User: The target is a Streptomyces hydroxymyristoyl-ACP dehydratase: MSAASPLGATELIRSGPSGAATAFDVPDDDPSIAGHYPGFNLMPGVYLVEAVDRTVRQWAGPGNEVELAALDRCRFHSPVHPGERVFADVSVERSASGLLCSAAVVTNRGRVADIRLRYRRKESP

The starting antibody Fv is: VH: QVQLQQSGPELVKPGASVKMSCKASGYTFTDYHIGWVKQRTGQGLEWIGEINPYNGGIYYNEKFKDKATLTADKSSNTAYMQLSSLTSEDSAVYFCARVSYPPPYSMDYWGQGTTVTVSS VL: DIELTQSPASLSASVGETVTITCRASGNVVEYLAWYQQKQGKSPQLLVYKASNLADGVPSRFSGSGSGTQYSLKINSLQPEDFGSYYCQHLFHILPLTFGGGTKLEIK

Backbone model:
């Protein structure tokens, strides 16, 4: 678990039985962004996947832990810059084996990523 | 079978308050937001705000935040809107609608509307 | 606020014609856009959600399209029951949600 994530706290915008929408602020001068691509002020795409993962886990809630089983699709359309507000818009489909989650990641400039994650229910000891 | 049944018309004096209701049936009330929309006679549609009956979250159009108060009662499957300090500008039909959630978002089922007439 | 500008404000057309109503957003709404039909004295009814998806029970002569800031509702083979007003609405995460000014469609 990285303590150096450039994403701000998860802000719940909407939630329901089949998904959630959240927002994250990206700081203007986060060192993890500046050091990741010297000379470019871009947020790495892995943090967009993190945003979606946080949204799924917040949607699932305490006591309903899930385990990420696969990254089925990850398409990045546009970089995210420091100082932008990022929205993760996640739809969750339940199955017998877990969750299929489809997400659009957007900013005020438009869609920046499409991400599909597959989760399985975390087994209890 | 999804239905939003709104309370009846209101004739009120300037300066008064009115509270109207929107009773939901045919679906799980706490699974969807309820939005409120104003329409003055012969005019377009104006979003007032919406409420999440699951957690009580409320999102106002800034234009209406000092005019409207949104509440919801899970036990009766009813959303409410109170309008305060009424003026003639508040005379309108007020709709409640279910906000389809999660994506794709829309207002997919609408109540029949509550007509508020503020007599001068 | 994201403003939605509908064109035309009013439209008259004959049965059997194809008409197109446009909705321009002042900022990107990322296909979070719906279309509604409102008959006089009635509540709005959902026609299209997420820019291009037809709501249940809506005849296939209706279709929505667009992306970014430009969206359209098309009605093929216009029928007498299509008379009424049409509104676009954005449901993107930038509040407030807003509606277009409406398009009044008259059938001859």

Where is the site?

Advisor: It spans target strand residues, including R14, S15, F87, D89 and V106, and the loops at P17–S18 and T107–R111. Numbering is sequential along each chain. All structures and binding effects here come from computation rather than experiment.

User: What does heavy-chain Y105N do in CDR-H3?

Advisor: Predicted binding is about the same, so the start remains the running best. The tyrosine's hydrogen bond to target D89 disappears, as do heavy-chain Y101's contacts with target A20 and A21, suggesting these are dispensable here.

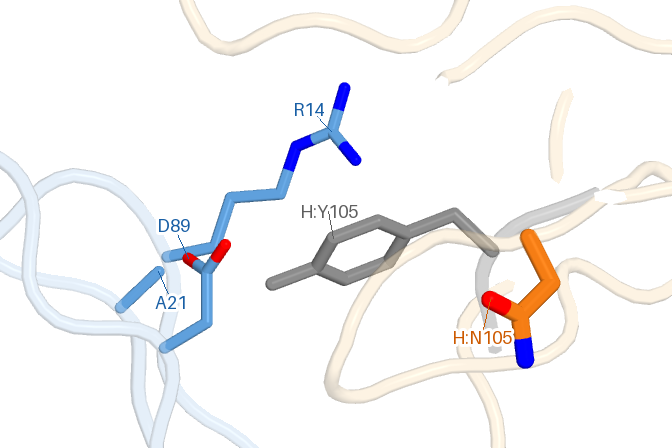
Heavy-chain Y105N, with the old side chain gray, the new one orange, and target R14, A21 and D89 blue. The close-ups each come from a single predicted structure, whose polar contacts are dashed; only those that persist from model to model count as bonds in the text.

User: And heavy-chain E50Q in CDR-H2?

Advisor: Predicted binding is far weaker. Glutamate forms a salt bridge with target R14, while the variant cannot be placed reliably. Glutamine is similar in size but neutral, so the charge probably matters.

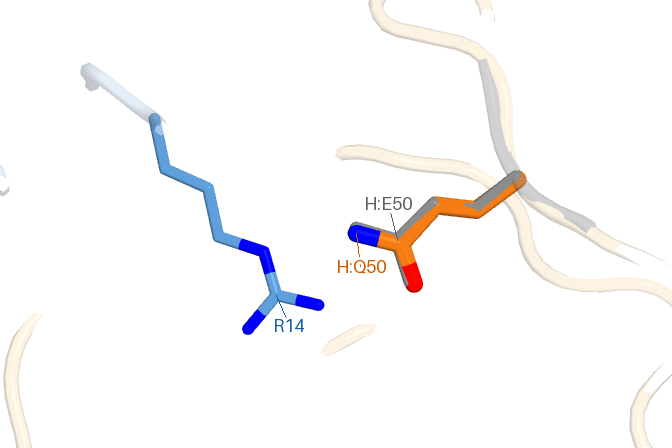
Heavy-chain E50Q, overlaid on the earlier pose beside target R14.

User: What about heavy-chain D31K + light-chain Y32L?

Advisor: This variant is a poorer predicted binder. In CDR-H1, either residue only grazes target G16 and P17. In CDR-L1, leucine loses the tyrosine's hydrogen bond and most of its packing with target D89. That loss may be responsible, though neither mutation is tested alone.

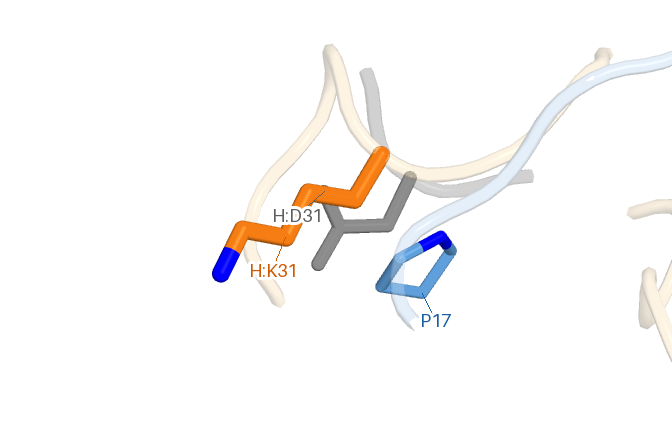
Heavy-chain D31K near target P17.

User: Heavy-chain P103V + light-chain F92N?

Advisor: Predicted binding is weaker. The CDR-H3 proline rests against target D89 and the CDR-L3 phenylalanine against target V106. The variant's pose is too uncertain to show what replaces either contact.

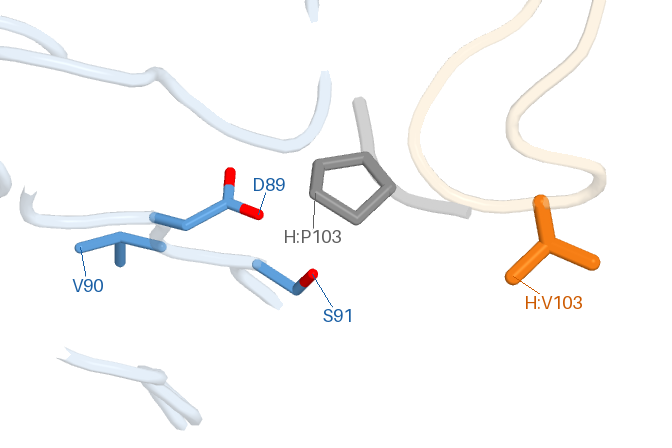
Heavy-chain P103V, overlaid on the earlier pose with target D89, V90 and S91.

User: How does heavy-chain P102D fare?

Advisor: It is a much poorer predicted binder. This CDR-H3 proline lies against target S18, and no dependable pose emerges with aspartate. Proline's rigidity may help shape the loop.

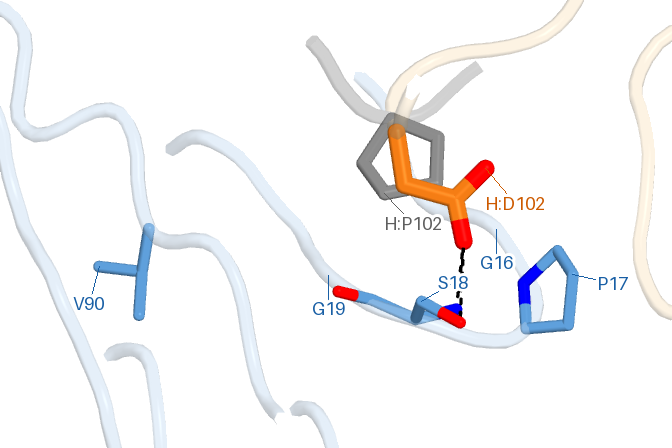
Heavy-chain P102D with target G16–G19 and V90.

User: And heavy-chain Y105W?

Advisor: Predicted binding is stronger, making this the running best. Tryptophan trades the hydrogen bond to target D89 for packing against target R14. Its broad ring plausibly suits arginine's flat, charged group, and the asparagine variant already suggests that bond is expendable.

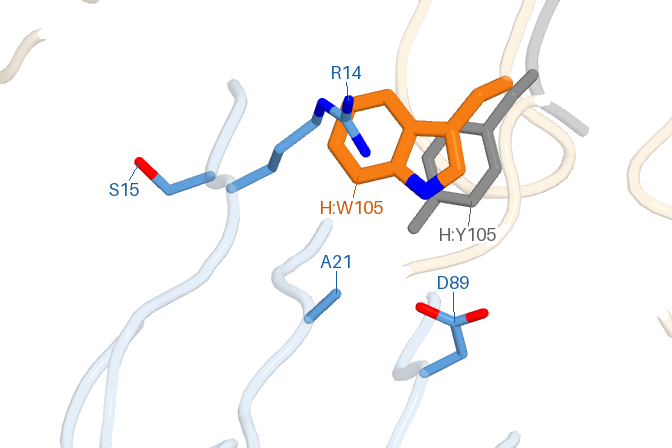
Heavy-chain Y105W with target R14, S15, A21 and D89.

User: What of heavy-chain H33Y + light-chain Y32N?

Advisor: The pair makes predicted binding far weaker. In the running best, the CDR-H1 histidine meets target R14, and the light-chain tyrosine packs and hydrogen-bonds with target D89. The variant has no trustworthy pose, and either mutation could be responsible.

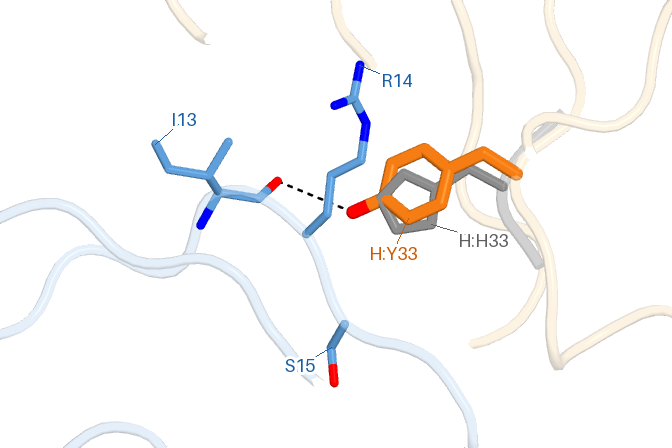
Heavy-chain H33Y beside target I13, R14 and S15.

User: Heavy-chain Y32R, in CDR-H1?

Advisor: This is a far poorer predicted binder. Neither side chain touches the target consistently. Heavy-chain Y59 loses a hydrogen bond to target I13's backbone, but the contacts do not readily explain so large an effect.

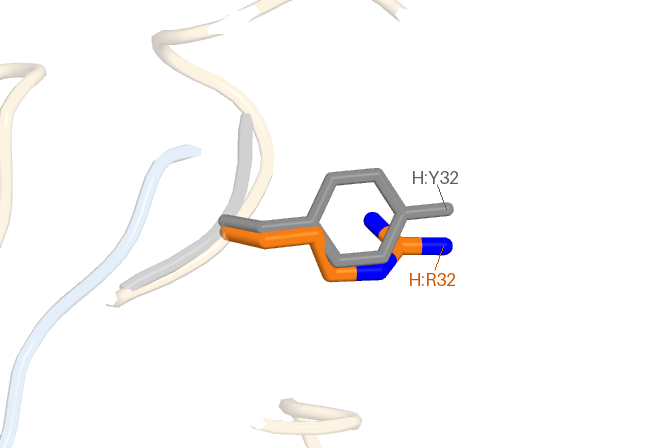
Heavy-chain Y32R, with the old binder overlaid on the new pose and no target residue near enough to draw.

User: What happens with heavy-chain H33N + heavy-chain Y54F?

Advisor: The variant is a better predicted binder and becomes the running best. Position 33 exchanges packing against target R14 for a hydrogen bond to target S15's backbone. In CDR-H2, phenylalanine settles against target P17, where tyrosine has no lasting contact.

Heavy-chain N52 gains packing with target G16 and P17, and heavy-chain Y59 moves its hydrogen bond from target I13 to S15, although light-chain N28 loses one to target R109. A closer fit along target S15–P17 may explain the pair's gain.

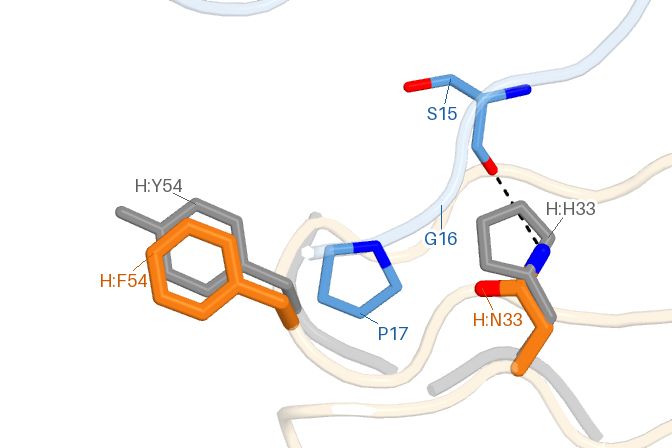
Heavy-chain H33N + heavy-chain Y54F near target S15, G16 and P17, with the old binder overlaid on the new pose.

User: And heavy-chain N33L + light-chain H93Y?

Advisor: Predicted binding is much weaker. Leucine touches target R14 but cannot keep the bond to S15, and heavy-chain N52 and Y59 lose packing. In CDR-L3, tyrosine retains histidine's contacts with target A21, F87 and D89 and adds a hydrogen bond to D89. The heavy-chain losses may outweigh that addition.

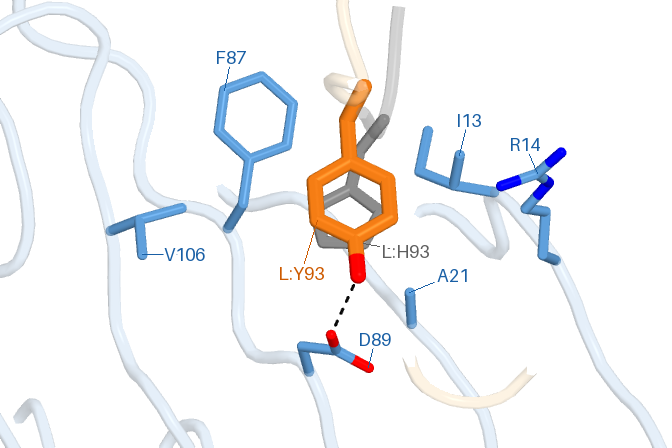
Light-chain H93Y among target residues including A21, F87 and D89.

User: Heavy-chain N33D + heavy-chain W105Y?

Advisor: That gives a far poorer predicted binder. Aspartate loses the bond to target S15 and only brushes R14. Tyrosine still meets target R14 but lacks the hydrogen bond to D89 that tryptophan makes in the running best. Heavy-chain N52 and Y59 also lose contacts along target S15–P17, apparently uncompensated by gains elsewhere.

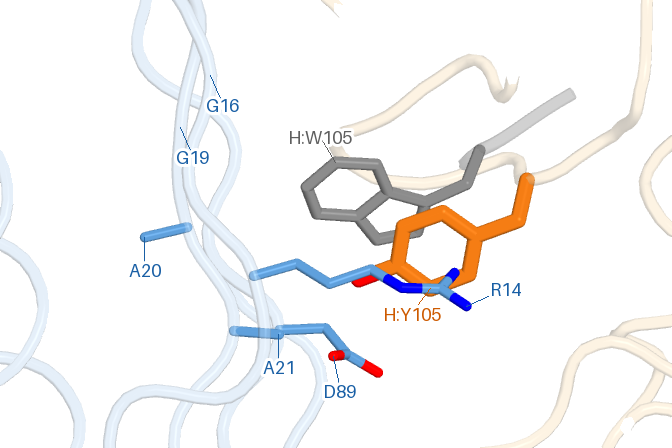
Heavy-chain W105Y with target residues including R14, A21 and D89.

User: How about heavy-chain N52T + light-chain L91F?

Advisor: Predicted binding becomes far weaker. Threonine keeps asparagine's contacts with target S15 and G16 but misses P17. In CDR-L3, leucine and phenylalanine both just skim target R14. Packing also disappears between heavy-chain Y59 and target S15, and light-chain L95 and target I13, perhaps reflecting a shifted fit.

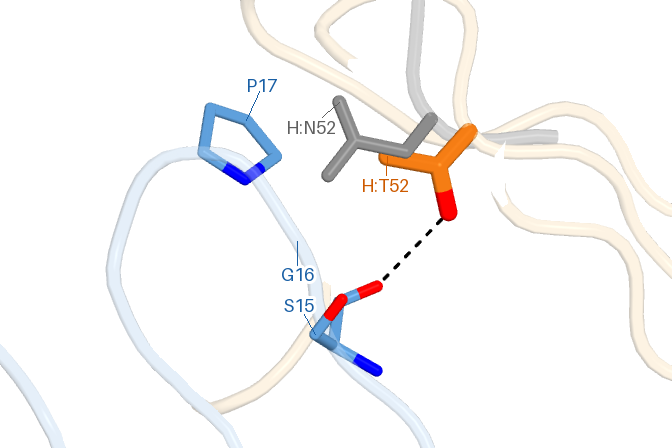
Heavy-chain N52T beside target S15, G16 and P17.

User: And light-chain L91V + light-chain I94K?

Advisor: Predicted binding is stronger, and both mutations join the running best. Position 91 goes from skimming target R14 to a backbone hydrogen bond with it. Position 94 gives up packing against target F87 and only grazes I13. Heavy-chain Y101 leaves target G16 and gains contacts along D89–S91, while light-chain F92 and H93 shed some packing. The benefit may come from the loops resettling.

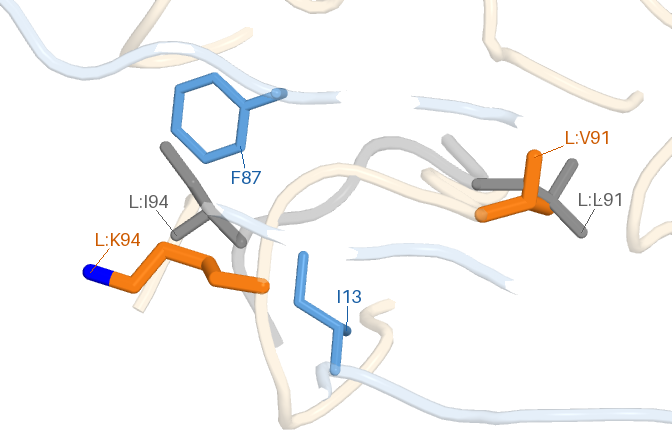
Light-chain L91V + light-chain I94K with target I13 and F87.

User: What about light-chain V91R + light-chain L95I?

Advisor: It is a much poorer predicted binder. Arginine keeps the backbone bond with target R14, but isoleucine loses leucine's packing against target I13. Heavy-chain N33 and Y101 lose hydrogen bonds to target S15 and D89, respectively, despite new contacts from light-chain F92 and H93. Bulk and positive charge near target R14, or altered branching at position 95, could be the cause.

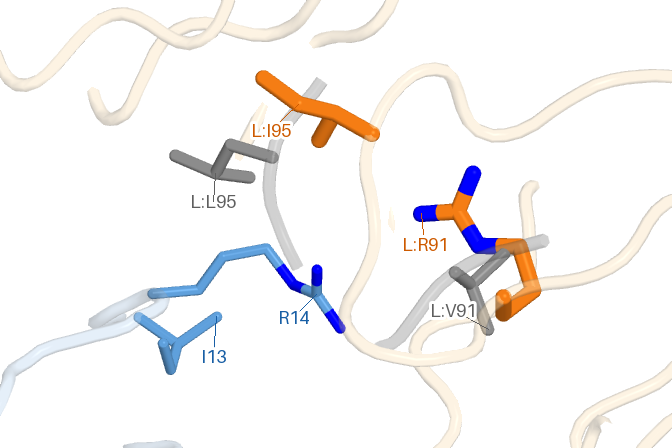
Light-chain V91R + light-chain L95I with target I13 and R14.

User: Which design is best overall?

Advisor: The one carrying heavy-chain H33N + Y54F + Y105W and light-chain L91V + I94K. Its predicted binding is far stronger than the start's, with a confidently modelled interface: VH: QVQLQQSGPELVKPGASVKMSCKASGYTFTDYNIGWVKQRTGQGLEWIGEINPFNGGIYYNEKFKDKATLTADKSSNTAYMQLSSLTSEDSAVYFCARVSYPPPWSMDYWGQGTTVTVSS VL: DIELTQSPASLSASVGETVTITCRASGNVVEYLAWYQQKQGKSPQLLVYKASNLADGVPSRFSGSGSGTQYSLKINSLQPEDFGSYYCQHVFHKLPLTFGGGTKLEIK

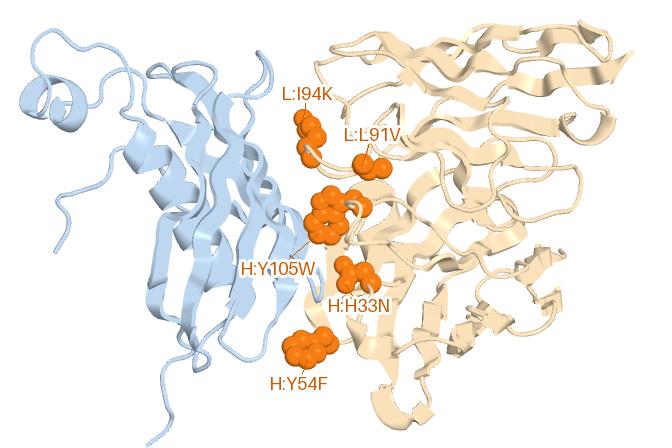
The final complex, with the target pale blue, the binder pale orange and the changed side chains as orange spheres.

User: What does this target want from a binder?

Advisor: The predictions favor surrounding target R14 with a negative charge at heavy-chain 50 and tryptophan at heavy-chain 105. Along target S15–P17, they favor heavy-chain hydrogen-bonding residues N33, N52 and Y59, with F54 against the proline. Around target F87 and D89, they favor rings: heavy-chain Y101 and light-chain Y32, F92 and H93.

They argue against neutralizing heavy-chain E50, or placing aspartate at heavy-chain 102 or arginine at heavy-chain 32. Less certainly, since the evidence comes from paired mutations, they favor keeping light-chain L95 against target I13 and avoiding bulky residues at light-chain 91.